Design review of a minibinder against TraO

The site on TraO, a conjugal transfer protein from Flavobacteriaceae, posed the problem of covering a largely nonpolar surface spread across several strands and their adjoining loops. Aromatic and aliphatic side chains offered plenty to bury, but such surfaces have few polar groups to fix a partner's orientation. The starting binder, 89 residues long, addressed it with two helices. All structures and binding effects described here, however plausible, were computed rather than measured.

Target sequence, possibly one domain of the protein: MKNSILLILTLLNISAFTQETETKPFSTYQALDYMLLFNPNSNKDSYFDGNTGQMEKPSKFVIAGLAGHYEYGMAYKEWMRLGILTGIYANFYDGIYTLPIAGAVTLAPKVGEETRIYGKFALGWNTAIGKGDLNGMFSHYHFGVEFGGGSRLFLFVNDHGFRLKNEVYRTAGIGFGGTLFKSEK

Starting binder: HYTEEDAKQEKADEAEAKREIHVLMVELQKEANKFLDFLAEAAEDGDESFDEFVRELNQHFAAMEAVMLKIFAKMAVAFQKLQGYAAKR

In silico complex, binder last:
């Protein structure tokens, strides 16, 4: 009993000390992400190799489009982030161009001295340019690694909130970007 | 108001934008392939230092970013021109 109370008090003191040695707990941040949208038909390029007896896939992804996100928000000790994002999606394969606006939550715990692993979820609204009725609720799932200089590499999946050819229109791919924090003064 | 010459010029502007974007998309595919090859090579070779890996990673990011910014710029110019024709209608 006495040792458990001391341990709890010690942990509370460590937490308070850690909190006091950091700069301001809140900061604003900006994030800029670039996304490569892969062709959903990439899997159709797979073929059966009768010599090996296995399915073979191309060694590279075919890029069907691109996207960009700009996000502005507030962060608590850089690891918990709340922001608003806007962006542009261009799928040149299908001729689809959309502009999302969404709220975003990011959790980015440190896993090393210069490394964070993070996940981001965004929810909002998507507006098409040029084609009618391609509007809907936008959702974005984003998982990656953030390095000490602020650069990041990630995988993502989107649901754009509309159907194309009776199928839910989703995009996925690989992205990269950067995060810049500015402490509140 | 919108004339027959406006229709011809609008088609020409759309075709040029599509051509320019296509050329840049080919460039983007090349840079993305180099990046993916780098990742595959780094996964097989564990001797690279973390700092060197991140530095090379950022070089690939910058190369892809440069092409993507050109594409976004071409899209912005094309959109502005098409809005101009829409205003004439």
């Amino acid at each position: 009993m006495k040792n458990s109370i001391l341990l709890i008090l010690t942990l509370l003191n460590i937490s308070a000390f850690t909190q006091e040695t950091e700069t301001k707990p809140f900061s604003t941040y900006q994030a800029l992400d670039y996304m490569l949208l892969f062709n959903p038909n990439s899997n159709k390029d797979s073929y059966f190799d009768g010599n090996t007896g296995q399915m073979e896939k191309p060694s590279k992804f075919v890029i069907a489009g691109l996207a960009g996100h700009y996000e502005y928000g507030m962060a608590y000790k850089e690891w918990m982030r709340l922001g608003i994002l806007t962006g542009i999606y261009a799928n040149f394969y299908d001729g689809i161009y959309t502009l999302p606006i969404a709220g975003a939550v990011t959790l980015a715990p440190k896993v090393g001295e210069e490394t964070r692993i993070y996940g981001k979820f965004a929810l909002g609204w998507n507006t098409a340019i040029g084609k009618g009725d391609l509007n809907g609720m936008f959702s974005h799932y984003h998982f990656g690694v953030e390095f000490g200089g602020g650069s990041r590499l990630f995988l993502f999946v989107n649901d754009h909130g509309f159907r194309l050819k009776n199928e839910v229109y989703r995009t996925a791919g690989i992205g990269f970007g950067g995060t810049l924090f500015k402490s509140e003064k | 108001h919108y004339t027959e010459e406006d229709a011809k010029q609008e088609k020409a502007d759309e075709a040029e934008a599509k051509r320019e974007i296509h050329v840049l998309m080919v460039e983007l595919q090349k840079e993305a392939n180099k990046f993916l090859d780098f990742l595959a090579e780094a996964a097989e070779d564990g001797d690279e230092s973390f700092d060197e890996f991140v530095r090379e990673l950022n070089q690939h990011f910058a190369a892809m970013e440069a092409v993507m910014l050109k594409i976004f710029a071409k899209m912005a110019v094309a959109f502005q021109k098409l809005q101009g024709y829409a205003a004439k209608r």

Each mutant was made from, and compared with, the best design up to that point, called the working design.

1. Gln29→Met changed a residue in the binder's first helix that hydrogen-bonded to the backbone of target Phe61 and Ile63 and lay against Ile63. The prediction placed this mutant far below the working design. No reliable bound arrangement emerged, so the new contacts were unknown. Methionine has similar length but no amide, which suggested that the backbone hydrogen bonds helped to locate the binder.

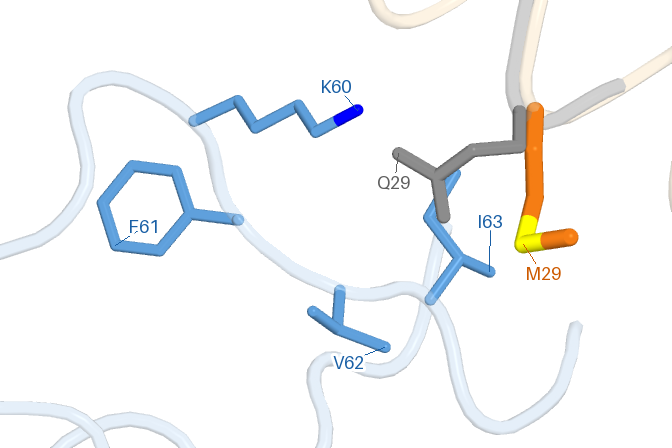
Gln29→Met overlaid on the earlier pose near target Phe61 and Ile63, with the old side chain gray, the new one orange and target residues blue. Throughout, dashed lines are the polar contacts of just the one model drawn; the text counts only contacts that most of the models share.

2. Glu65→Arg reversed the charge of a second-helix residue that hydrogen-bonded to target Tyr34 and rested against Tyr34 and Phe176. The swap seemed to do little to predicted binding and was not kept. Arginine lost the hydrogen bond but still touched both rings, so a long side chain may have mattered more here than its charge.

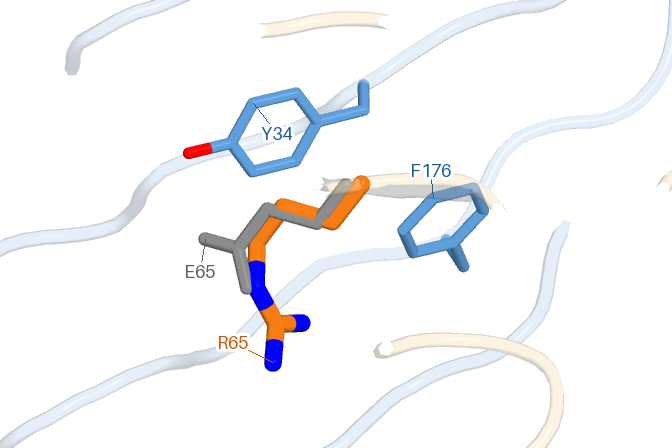
Glu65→Arg beside target Tyr34 and Phe176.

3. Met75→Val shortened a second-helix side chain that contacted target Ile88, Ala90 and Phe92. With this swap, the binder's affinity was expected to fall sharply. The mutant could not be placed on the target with confidence. Valine, short and branched near the backbone, probably could not reach across the patch that methionine covered.

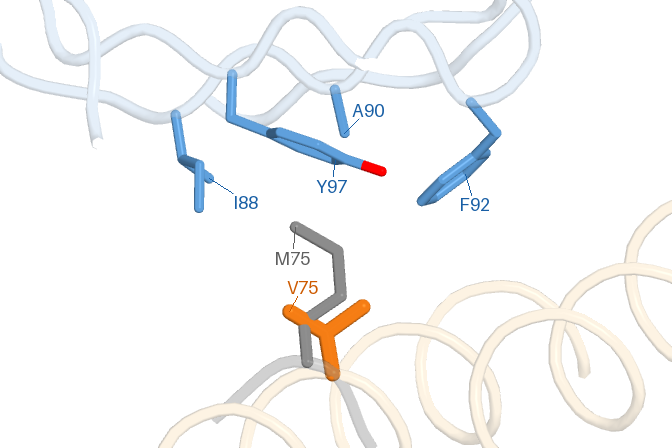
Met75→Val with target Ile88, Ala90, Phe92 and Tyr97.

4. Met25→Leu and Met68→Asp were made together. Binder Met25 had touched target Ile63 and Phe92, while binder Met68 had sat among target Tyr34, Leu36, Leu66 and Phe176. Predicted affinity decreased greatly relative to the working design, and no dependable complex was obtained. Burying a carboxylate in that nonpolar cluster was the likelier cause, although neither swap was tested alone.

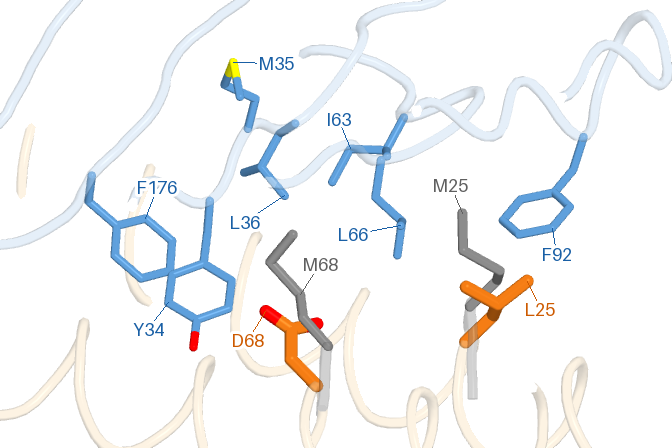
Met25→Leu and Met68→Asp overlaid on the earlier pose, with target Tyr34, Leu36, Ile63, Leu66, Phe92 and Phe176.

5. Val54→Glu replaced a second-helix residue that leaned on target Phe147. The calculation ranked this mutant below the working design. Glutamate kept that contact and added a hydrogen bond to the backbone of target Gly149, but it also came close to target Glu114. Repulsion between the two acids plausibly outweighed the new bond.

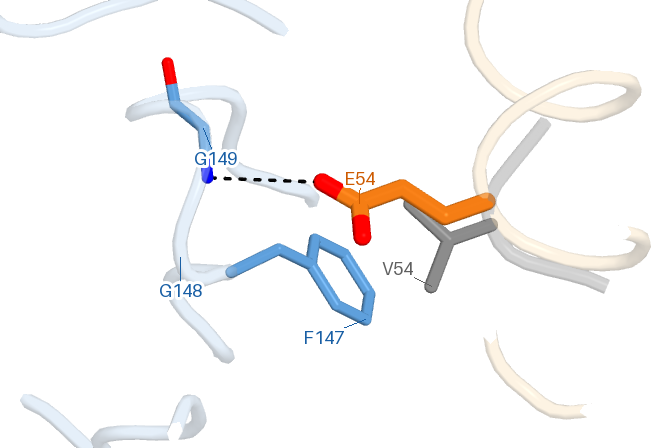
Val54→Glu beside target Phe147, Gly148 and Gly149.

6. Leu82→Ala trimmed a residue late in the second helix that had no persistent contact with the target. The swap appeared to help predicted binding, and the mutant became the working design. Alanine made no lasting contact either, so the interface did not explain the gain.

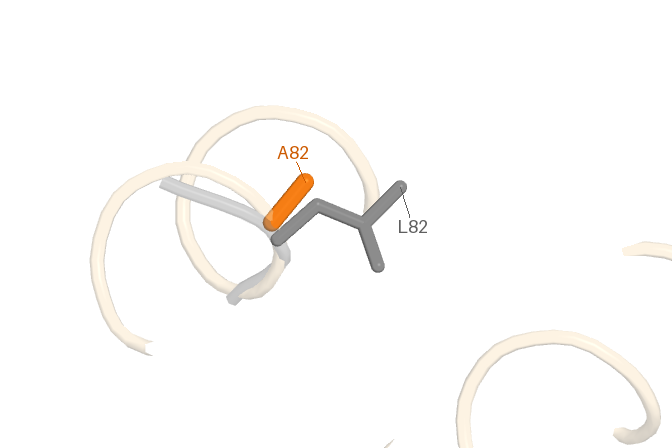
Leu82→Ala with the old binder overlaid on the new pose and no target residue near enough to draw.

7. Phe61→Val removed a ring from the binder's second helix that had lain against target Ser151, Arg152, Leu153 and Phe176. A binder carrying this swap was predicted to lose much of its affinity. Its position on the target was left uncertain. Valine preserved the nonpolar character but presumably lacked the reach and flat face needed to span those strand residues.

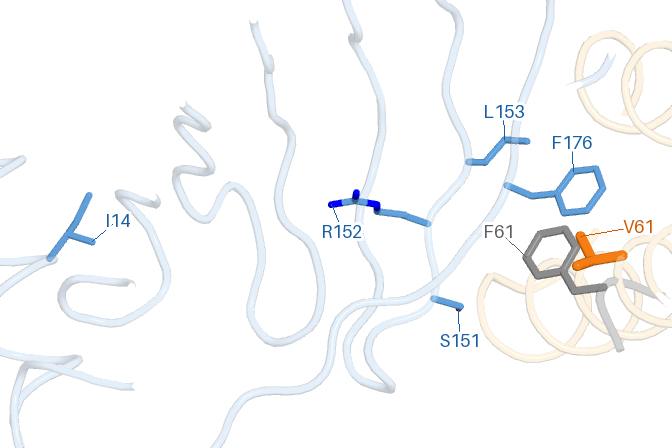
Binder Phe61→Val with target Ser151, Arg152, Leu153 and Phe176.

8. Leu36→Phe enlarged a residue in the binder's first helix that only grazed target Phe61. Computed affinity increased over that of the working design, and the swap was carried forward. The new ring met target Phe38, Phe61 and Ile174, although binder Leu39 lost its contact with target Leu153. Filling an underused space lined with aromatic residues probably more than repaid that loss.

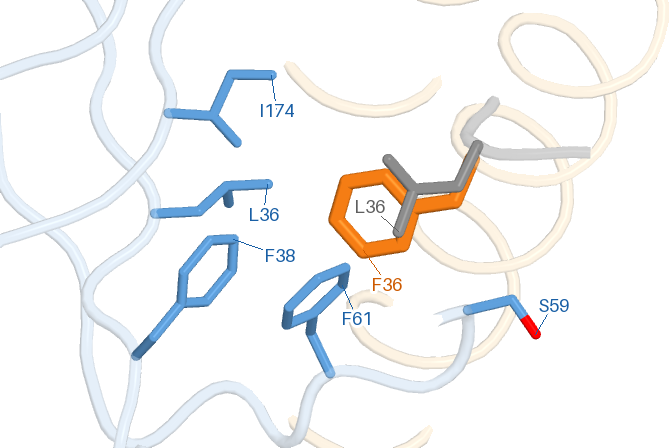
Binder Leu36→Phe with target Leu36, Phe38, Ser59, Phe61 and Ile174.

9. Asn58→Asp and Glu65→Met altered two polar residues in the second helix. The asparagine had hydrogen-bonded to target Ser151, and the glutamate had bonded to target Tyr34 while touching it and Phe176. Modelling put the pair far below the working design. Aspartate kept its hydrogen bond, and methionine kept both ring contacts without one. These contacts did not readily explain the drop, since arginine had given up the same bond at no evident cost. A new negative charge at binder position 58 may have been unfavorable, but the swaps were not separated.

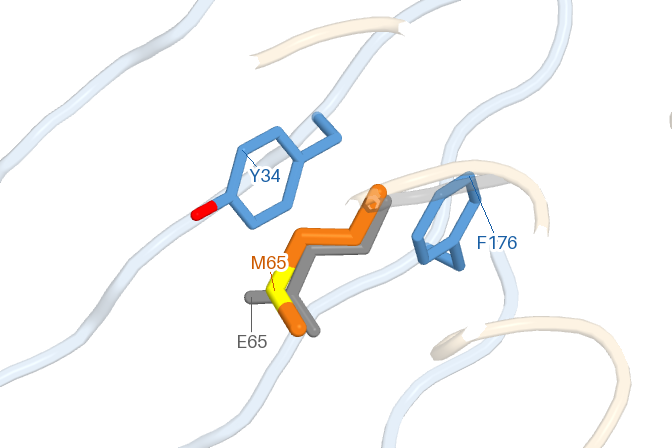
Glu65→Met beside target Tyr34 and Phe176.

10. Glu65→Arg was tried again, now in a binder containing Ala82 and Phe36, where the glutamate still bonded to target Tyr34 and touched it and Phe176. Once more the swap seemed neutral for predicted binding, and glutamate stayed. Arginine lay against both rings without the hydrogen bond, and binder Met68 gained a contact with target Met35. The repeat supported the inference that this position accepted either charge.

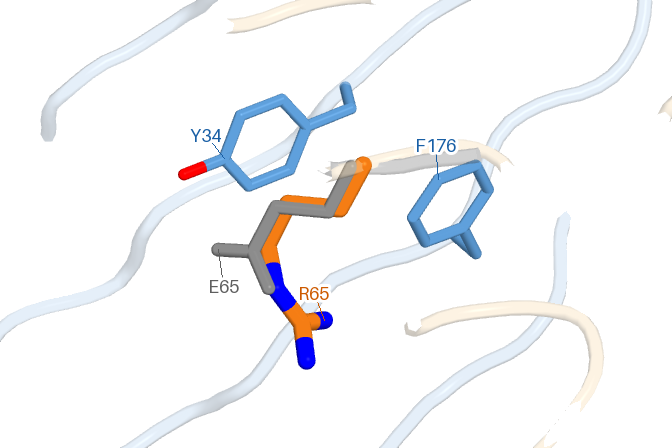
Glu65→Arg with the rings of target Tyr34 and Phe176.

11. Glu65→Asp kept the charge but took one methylene from the side chain that reached target Tyr34 and Phe176. With aspartate there, affinity was expected to drop steeply. The hydrogen bond and packing with target Tyr34 survived, whereas the contact with Phe176 disappeared. Set beside the arginine mutants, this suggested that reaching both rings counted for more than the bond. Aspartate's poor fit to helices may have added to the cost.

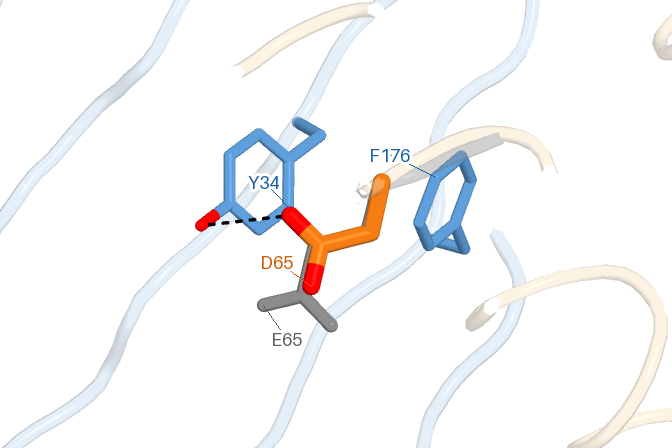
Glu65→Asp beside target Tyr34 and Phe176.

12. Phe61→Trp and Met75→Leu were combined in the second helix. In the working design, binder Phe61 touched target Arg152, Leu153 and Phe176, and binder Met75 touched target Ala90, Phe92 and Tyr97. Modelled affinity decreased by a wide margin. Tryptophan met target Ser151, Phe176 and Gly177 but no longer Arg152 or Leu153, while leucine lost target Ala90. Both swaps remained hydrophobic, so a mismatch of shape at either or both positions was a reasonable reading.

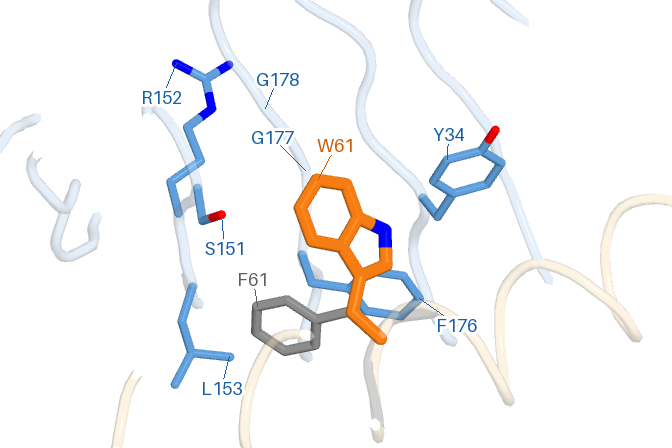
Binder Phe61→Trp with target Ser151, Arg152, Leu153, Phe176 and Gly177.

13. Phe61→Leu put an aliphatic side chain in place of the binder ring that covered target Arg152, Leu153 and Phe176. The prediction ranked it far beneath the working design. Of those partners, leucine retained only Phe176. Although longer than valine and well suited to a helix, it apparently could not cover the same breadth of surface as the ring.

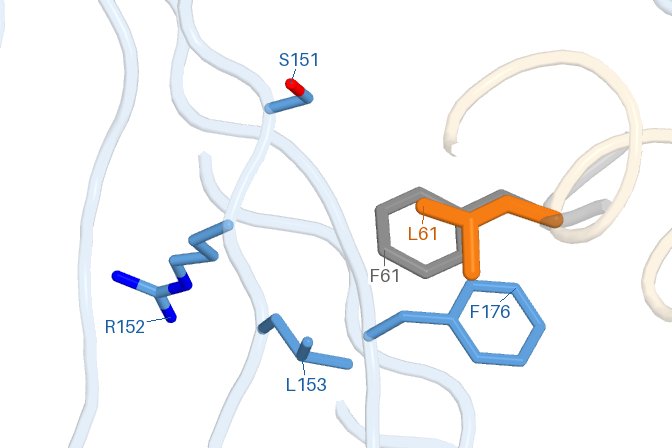
Binder Phe61→Leu with target Ser151, Arg152, Leu153 and Phe176.

14. Val54→Gln and Asn58→Gln changed the binder residues that, respectively, rested on target Phe147 and hydrogen-bonded to target Ser151. Together they seemed to leave predicted binding about the same, and neither was kept. Each glutamine preserved its predecessor's interaction, though binder Phe61 lost touch with target Arg152 and binder Phe72 with target Tyr34. Tolerance of neutral amides fitted the idea that negative charge had been the difficulty in mutant 5, and perhaps in mutant 9.

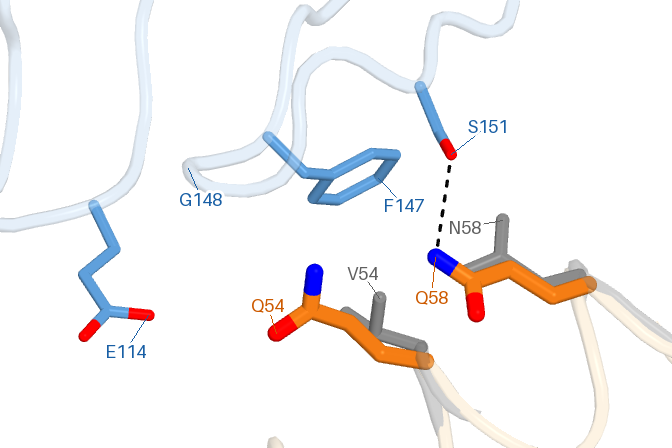
Val54→Gln and Asn58→Gln with target Glu114, Phe147, Gly148 and Ser151.

15. Asn33→Asp and Glu48→Leu changed a first-helix residue that just brushed target Phe61 and a binder loop residue with no regular target contact. With both swaps, affinity was predicted to rise, and this mutant became the working design. Aspartate formed a hydrogen bond to target Ser59, and binder Gln29 gained a contact with the same serine. The leucine found no consistent partner. A firmer hold on that target loop was a plausible reason, but the gain could not be assigned to either swap alone.

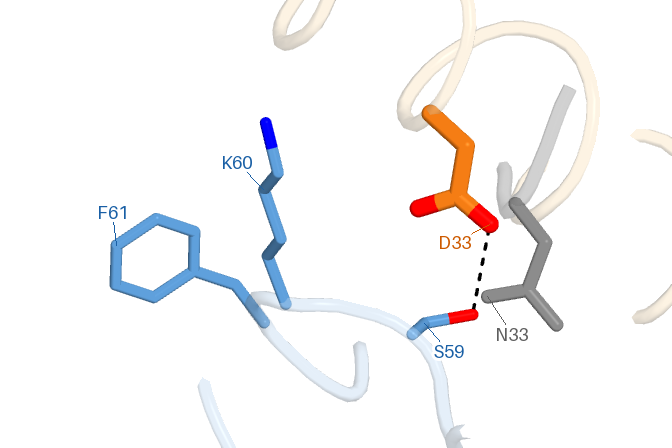
Asn33→Asp beside target Ser59, Lys60 and Phe61.

16. Phe61→Ile set a β-branched side chain where the binder's ring contacted target Ser151, Arg152, Leu153 and Phe176. Against the working design, computed affinity decreased heavily. Isoleucine reached only target Phe176, and the hydrogen bonds from binder Asn58 to target Ser151 and from binder Glu65 to target Tyr34 were also lost. The ring may therefore have helped to seat the neighboring turns of the helix as well.

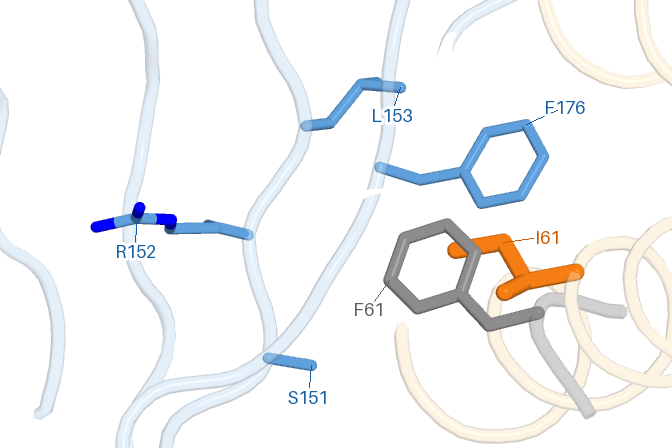
Binder Phe61→Ile with target Ser151, Arg152, Leu153 and Phe176.

The best design overall was mutant 15, which carried Asn33→Asp, Leu36→Phe, Glu48→Leu and Leu82→Ala. It was predicted to bind far better than the starting design, and its interface was modelled with confidence.

Final binder: HYTEEDAKQEKADEAEAKREIHVLMVELQKEADKFFDFLAEAAEDGDLSFDEFVRELNQHFAAMEAVMLKIFAKMAVAFQKAQGYAAKR

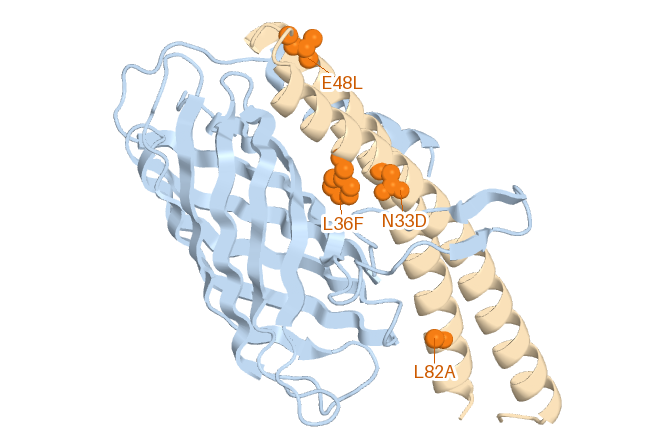
The whole final complex, with the target pale blue, the binder pale orange and side chains that differ from the start as orange spheres.

The predictions favored a binder that covered this site with large, closely fitting nonpolar side chains. Phenylalanine was preferred at binder position 61, across target Ser151 to Leu153 and Phe176, and at binder position 36, against target Phe38, Phe61 and Ile174. Methionine suited binder position 75, beside target Ala90 and Phe92. Binder Met25 and Met68 also appeared worth keeping, though they were changed only as a pair. Other nonpolar contacts, including those of binder Phe50, Phe72 and Phe79, went untested.

Among polar binder residues, the predictions favored Gln29 for its bonds to the target's loop backbone, and Asp33 beside target Ser59, at least in company with binder Leu48. Position 65 did best with glutamate or arginine, both long enough to reach target Tyr34 and Phe176, and positions 54 and 58 with neutral side chains. They disfavored aliphatic replacements for binder Phe61, short side chains at 65 and 75, loss of the amide at 29, and an acid at 54 near target Glu114. Acids at binder positions 58 and 68 and tryptophan at 61 also looked unfavorable, on the weaker evidence of paired swaps.